Designing a nanobody against a DinB family protein

The nanobody covers a loop on a DinB family protein from Bacteroidota, along with the helical surface beside it. This patch mixes charged, polar and hydrophobic side chains.

Target sequence: MKTYCKQNLEEIKNLVAQLSNEQYTYASKLLSEATIGQHVRHILEFYQSVFNGLDSKIVNYDHRKRNLSIETDKDFAIQIMDSINTRLALEIADEPLVLEGNFCAEEGNQIQIKTTLFRELAYCLEHSIHHQALIKVGLLELNCASIIDETFGLAPATIRYKKECAQ

Starting nanobody: EVQLVESGGGLVQPGGSLRLSCAASGRTDSVYTYGWFRQAPGKGRELVASIQADDGTTYYPDSVEGRFTISRDNAKRMVYLQMNSLRAEDTAVYYCAALAEITPRDDTVYWGQGTQVTVSS

The predicted pose of the binder on its target:
């Protein structure tokens, strides 16, 4: 699980390193004024929420710490990606956690679900792939889609299917 | 809603100092991060300092690190930018910004009107 998360973050880091800060913060019409930086911040803050929950054994993505610098300074975002990758390299074993959140549209309905560290990392990876698909839309609007390969933002199963059909 | 009003801009000589102020009002308890940005003519808006509302952690890009300092006064609902050793390339409109919660899963950035800083000999 950790290896797949690290590989995915390296893909995002390679993209972000190639953008100007103006491109990173460009308000996309196709994304309802969202920026590539906003999507990158969402990806990174989910990973941070998991790691920040390890002491209490509780993960709550609704209460995640949010940092404007991640979405507005591409170099800072790269530093955060490197920090997450270092943490993933040090994390050795799966462990029980509790996922806490409100899954209803109405307030006041907090529930707790049994989960594990590796299950939440798998969710972070799937969440990342989803935001990467949105980042791809922003890149197309900027005429920068050539800086990513065709597998960017694709689920692993989709990549495997494409490899089979190419033969 | 969060409202931000900047003040303290002006003309200053190279090597001089200037302190910008940002008065925050409204739902300031919903703010995660305050930041200062600048925009020079013909350029994009660039972050120059940020401060986390909960623990006071700061961040500065390399271009201003060691010269600029962000700080807060929670009692006065003020955010400050102390700018020292000013250079001609620091000339820009400076904006106060706040990343604030709208819902547990959604947030937005509120901007001030901007204040002009001109560094000229």
């Amino acid at each position: 699980m950790k290896t797949y998360c690290k590989q995915n973050l390296e893909e995002i880091k390679n993209l972000v390193a190639q953008l100007s800060n103006e491109q990173y913060t460009y308000a996309s019409k196709l994304l309802s004024e969202a920026t590539i930086g906003q999507h990158v911040r969402h990806i990174l803050e989910f990973y941070q929420s998991v790691f920040n929950g390890l002491d209490s054994k509780i993960v709550n993505y609704d209460h995640r710490k949010r940092n404007l610098s991640i979405e507005t300074d591409k170099d800072f975002a790269i530093q955060i990606m490197d920090s997450i990758n270092t943490r993933l390299a040090l994390e050795i074993a799966d462990e029980p956690l509790v996922l806490e959140g409100n899954f209803c549209a109405e307030e006041g309905n907090q529930i707790q679900i049994k989960t594990t560290l590796f299950r939440e990392l798998a969710y972070c990876l799937e969440h990342s792939i989803h935001h990467q698909a949105l980042i791809k839309v922003g890149l197309l609007e900027l005429n920068c889609a050539s800086i990513i390969d065709e597998t960017f933002g694709l689920a692993p199963a989709t990549i495997r299917y494409k490899k089979e059909c190419a033969q | 809603e969060v409202q931000l009003v900047e003040s303290g801009g002006g003309l200053v000589q190279p090597g001089g100092s200037l302190r910008l102020s940002c008065a925050a009002s409204g739902r300031t308890d919903s703010v995660y991060t305050y930041g200062w940005f600048r925009q020079a003519p013909g350029k994009g808006r660039e972050l120059v300092a940020s401060i986390q509302a909960d623990d006071g952690t700061t961040y500065y890009p390399d271009s201003v690190e060691g010269r600029f300092t962000i700080s807060r006064d929670n009692a006065k609902r003020m955010v400050y930018l102390q700018m020292n050793s000013l250079r001609a390339e620091d000339t820009a409109v400076y904006y106060c910004a706040a990343l604030a919660e709208i819902t547990p899963r959604d947030d937005t950035v509120y901007w001030g009107q901007g204040t002009q800083v001109t560094v000229s000999s």

Nothing here is measured in a laboratory: the structures and all effects on binding come from a model. Residues are numbered sequentially along each chain, without an antibody numbering scheme. Each round mutates the incumbent, the best nanobody so far, and is judged against it.

Problem. P104 in CDR3 rests against target D62, and its backbone hydrogen bonds to target R66. What does P104K do?

Solution. It is predicted to be strongly deleterious, and the binder has no reliable placement. Proline may hold CDR3 in shape, while lysine adds flexibility and positive charge near a target arginine.

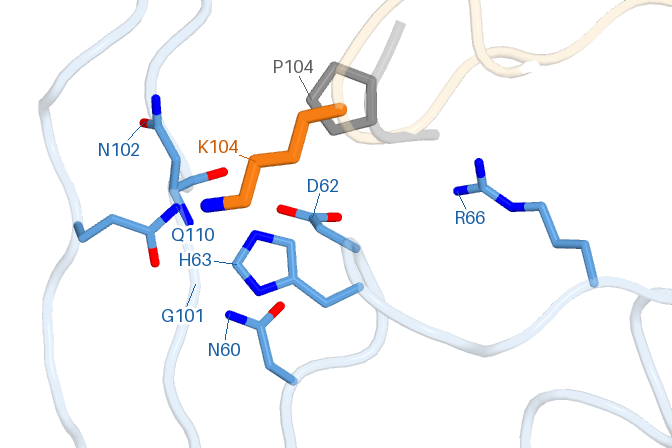
P104K overlaid on the incumbent's pose near target D62 and R66, with the old side chain gray, the new one orange and target residues blue. In every panel, a dashed line is a polar contact in that particular model; a bond that most other predictions lack is treated as absent in the text.

Problem. In CDR1, Y32 packs against and hydrogen bonds to target R66, while T33 touches target L68 and bonds to the backbone of both. Q52 in CDR2 bonds to the R66 backbone and contacts target N67. How does Y32E+T33L+Q52E fare?

Solution. The calculation heavily disfavors it and leaves the pose uncertain. Leucine cannot make threonine's side-chain hydrogen bonds, but no single mutation can be blamed.

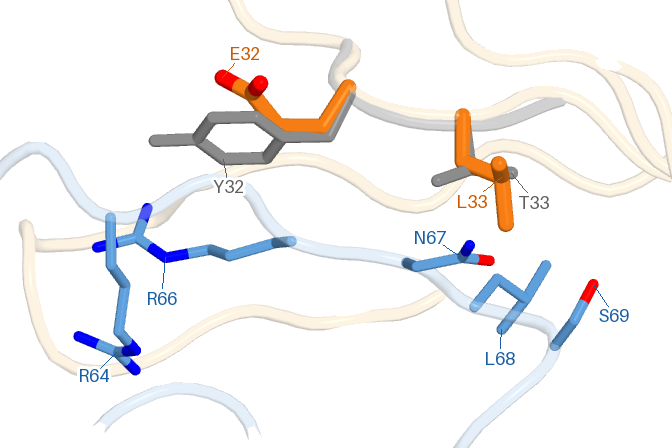
Y32E and T33L overlaid on the incumbent's pose beside target R66, N67 and L68.

Problem. D29 in CDR1 has no lasting contact with the target. Does D29S matter?

Solution. It is predicted to impair binding, and the complex is no longer modelled with confidence. The contacts do not explain why.

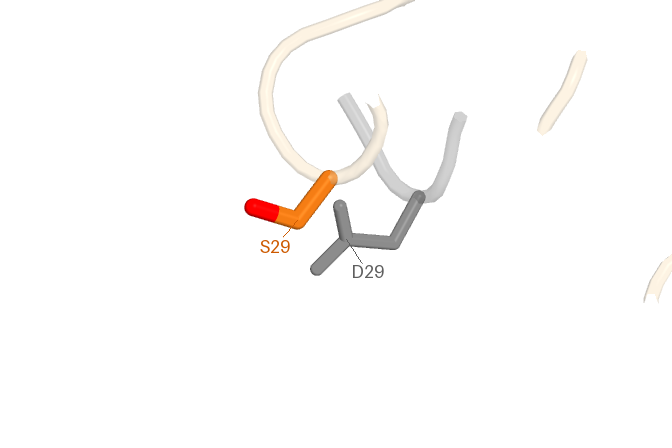
D29S, with no target residue near enough to draw.

Problem. D54 in CDR2 forms a salt bridge with target K65. What follows from D54E?

Solution. This mutation is computed to be very unfavorable, with no dependable pose. The charge is unchanged, so the extra methylene probably misplaces the carboxylate or disturbs the CDR2 turn.

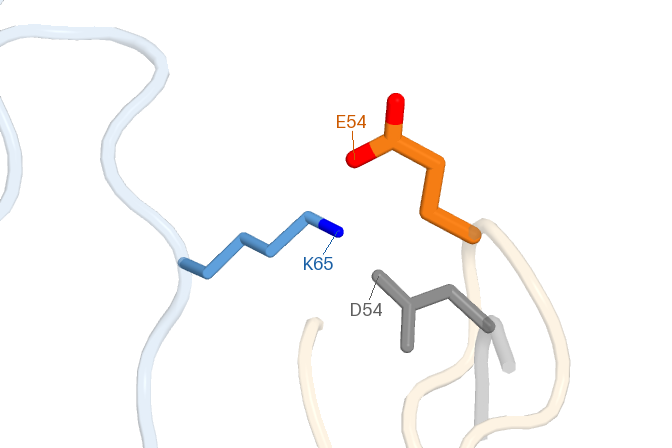
D54E beside target K65.

Problem. E101 in CDR3 only grazes target R66. What is the effect of E101Q?

Solution. The model predicts a deleterious effect and cannot settle on an arrangement. Negative charge near the arginine may help even without close contact.

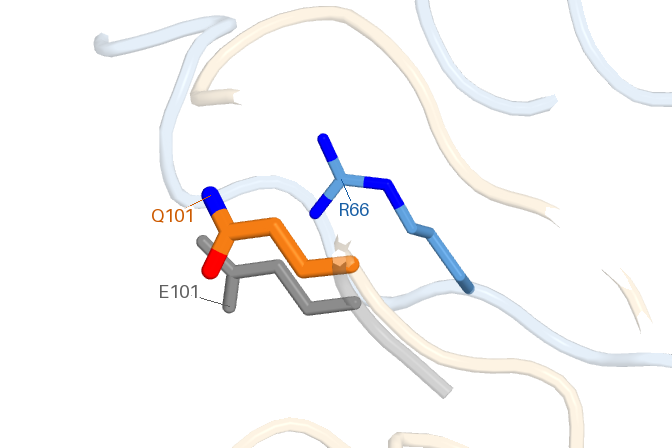
E101Q beside target R66.

Problem. L99 in CDR3 lies against target R66, N67 and L68. How does L99G compare?

Solution. Binding is predicted to be severely impaired, and the pose becomes doubtful. Glycine likely leaves a gap against the target and loosens CDR3.

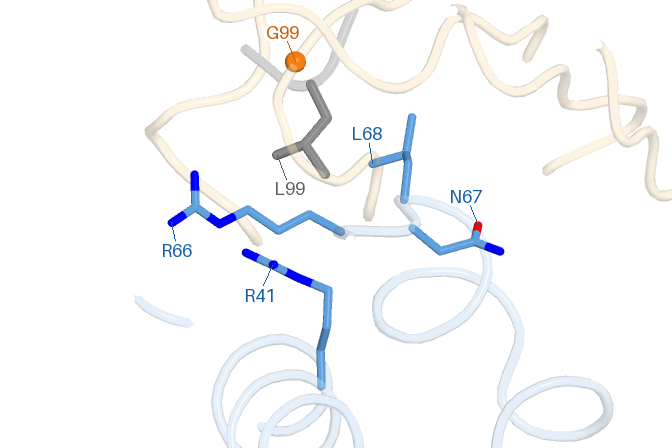
L99G overlaid on the incumbent's pose among target R41, R66, N67 and L68.

Problem. Binder Q52 reaches the backbone of target R66 and leans on target N67. What happens with Q52T?

Solution. It is strongly disfavored by the calculation, which finds no trustworthy placement. Threonine is polar but probably too short to reach the same backbone group.

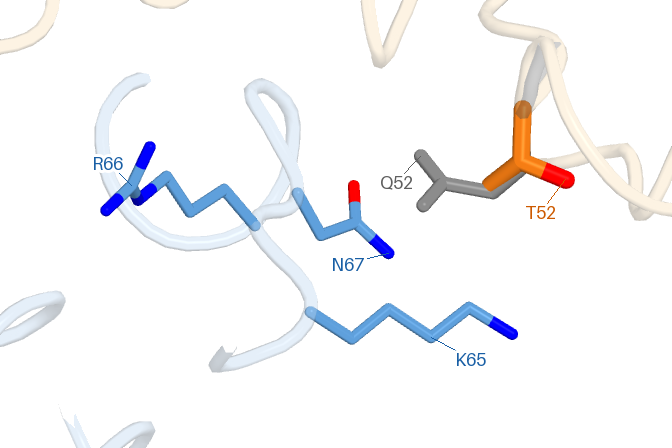
Q52T overlaid on the incumbent's pose near target K65, R66 and N67.

Problem. T103 in CDR3 makes no steady contact with the target. Does T103S matter?

Solution. It is predicted to be beneficial and joins the incumbent. S103 merely brushes target R66, which explains little. Losing the methyl branch may let CDR3 settle more comfortably.

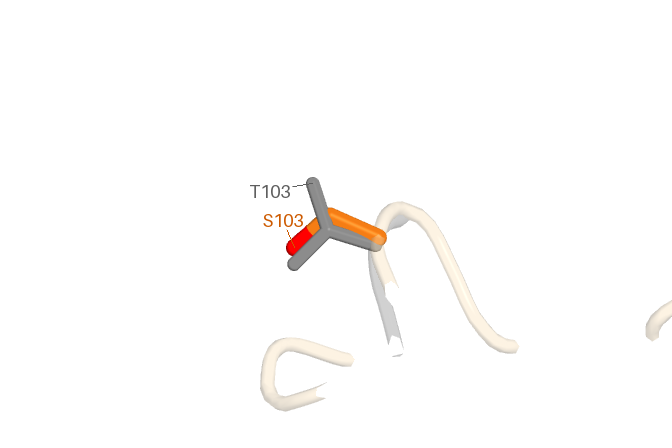
T103S, with no target residue near enough to draw.

Problem. Y59 in CDR2 packs against target D73 and F76 and hydrogen bonds to D73. What does Y59N do?

Solution. The computed effect is highly unfavorable, and the pose is unresolved. Asparagine likely lacks both the reach for that bond and the broad ring surface that suits a phenylalanine.

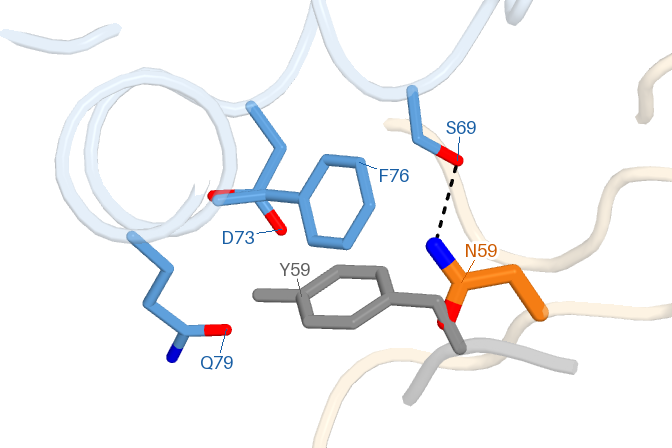
Y59N near target S69, D73, F76 and Q79.

Problem. Binder T33 and Q52 hydrogen bond to the target backbone, and binder Y59 meets target D73 and F76. How does T33W+Q52N+Y59I fare?

Solution. It is predicted to impair binding greatly, leaving no credible pose. Tryptophan may crowd the target, asparagine may fall short, and isoleucine has no hydroxyl, but their effects cannot be separated.

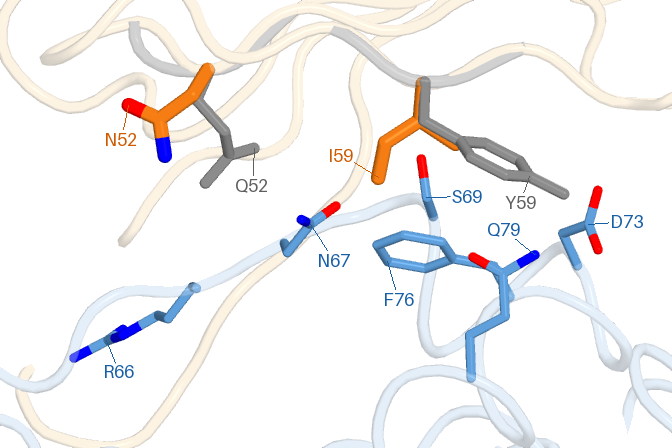
Q52N and Y59I overlaid on the incumbent's pose near target R66, N67, D73 and F76.

Problem. R105 in CDR3 packs against target D62 and forms a salt bridge with it. What follows from R105K?

Solution. The calculation disfavors it by a wide margin, and the binder's position is uncertain. Positive charge alone seems insufficient, perhaps because lysine lacks arginine's broad, flat end.

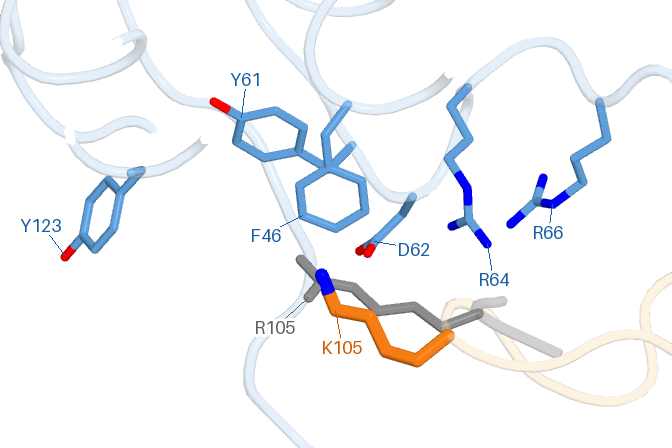
R105K near target F46, D62 and R66.

Problem. In the incumbent, Y32 lies against target R66. What is the effect of Y32D?

Solution. Binding is predicted to improve, so the mutation is kept. D32 retains the packing and adds a salt bridge to R66. Binder E101 now also packs and pairs with R66, and binder D107 pairs with target R64, while binder L99 loses touch with target R41. An acid plausibly suits this basic patch. The earlier Y32E is no direct comparison, since it is longer and comes with other mutations.

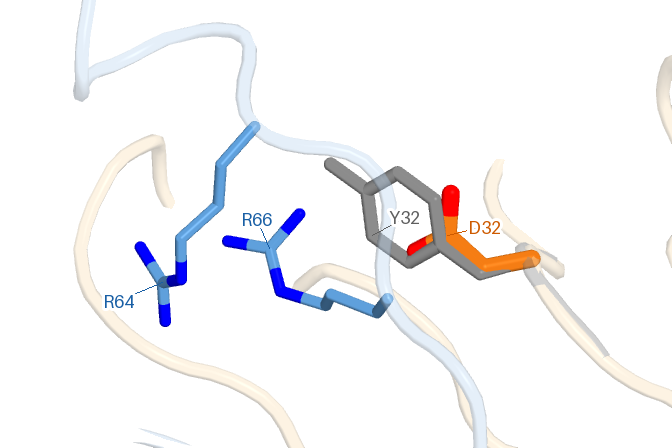
Y32D beside target R64 and R66.

Problem. D55 in CDR2 now makes only glancing contact with target K65. How does D55E compare?

Solution. It is predicted to be severely deleterious, without a reliable pose. So faint a contact does not account for this, though aspartate may support the CDR2 turn.

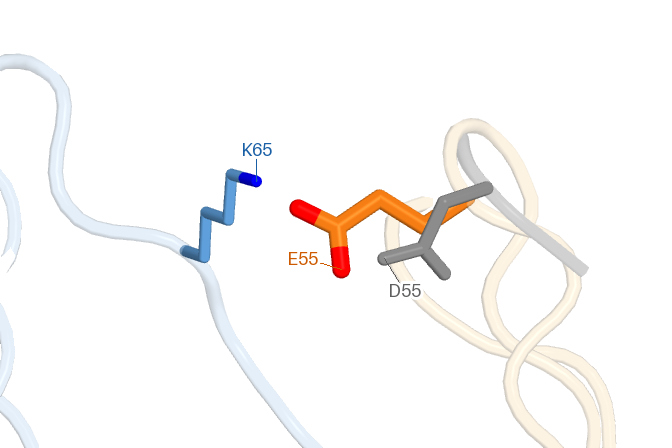
D55E overlaid on the incumbent's pose beside target K65.

Problem. Binder T33 touches target L68 and bonds to the backbone of target R66 and L68. In CDR3, A97 grazes L68, and R105 pairs with target D62. What does T33S+A97G+R105W do?

Solution. The combination is computed to be favorable and becomes the incumbent. S33 keeps the L68 backbone bond and packs against target N67 and L68, while binder D32 now bonds to the R66 backbone. G97 still just grazes L68. W105 gives up the salt bridge and rests on target F46. Binder L99 regains target R41, although binder D107 sits near the like charge of target E71. Aromatic packing may make up for the lost ion pair, but no mutation can be credited alone.

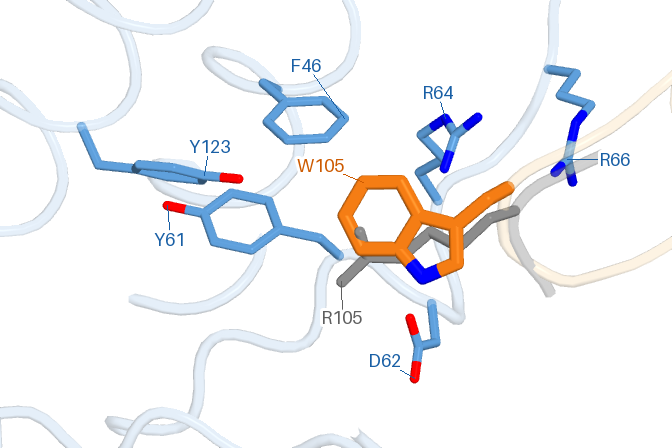
R105W near target F46, D62 and Y123.

Problem. S50 in CDR2 hydrogen bonds to target S69. What happens with S50Y?

Solution. The prediction is strongly unfavorable, and the model cannot place the binder securely. A large ring probably does not fit where the small hydroxyl side chain sits.

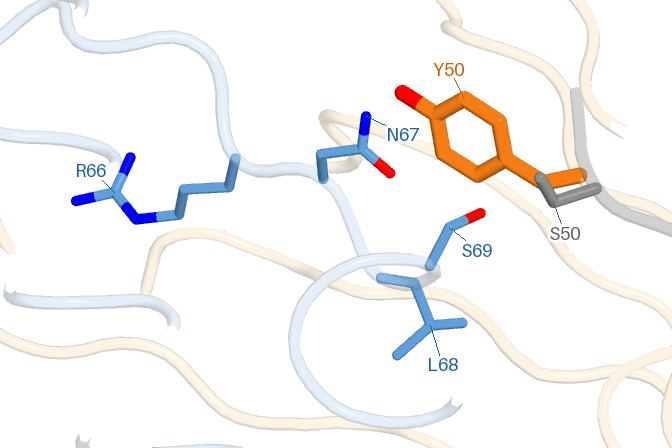
S50Y near target R66, N67, L68 and S69.

The best design overall carries Y32D+T33S+A97G+T103S+R105W. It is predicted to bind far better than the starting nanobody, with a confidently modelled interface.

Final nanobody: EVQLVESGGGLVQPGGSLRLSCAASGRTDSVDSYGWFRQAPGKGRELVASIQADDGTTYYPDSVEGRFTISRDNAKRMVYLQMNSLRAEDTAVYYCGALAEISPWDDTVYWGQGTQVTVSS

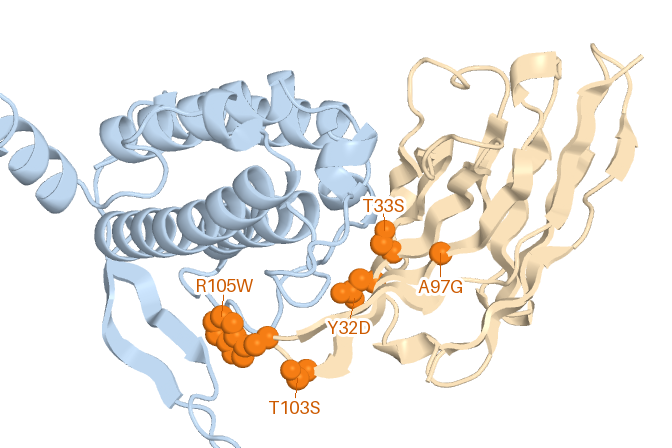
The final complex, with the target pale blue, the binder pale orange and side chains that differ from the start as orange spheres.

The predictions favor a binder that surrounds target R66 with acids, here D32, E101 and D107, the last also pairing with target R41 and R64. Aspartate is preferred to glutamate at binder positions 54 and 55, near target K65. Hydrogen bonds to the target come from small hydroxyl side chains at 33 and 50, a long amide at 52, and the backbone of S103 and P104.

Packing appears to matter too. Binder L99, F37 and V109 cover target L68, and binder L47 meets target S69, although only L99 among them is tested. Tyrosine suits position 59 against target D73 and F76. Position 105 seems to want a broad, flat side chain, with tryptophan against target F46 favored as part of a combination.

The calculations argue against bulk at 50, smaller residues at 52, 59 and 99, lysine at 104 or 105, and removing the acid at 29 or 101. Even a conservative swap, or a change with little direct contact, can carry a predicted cost.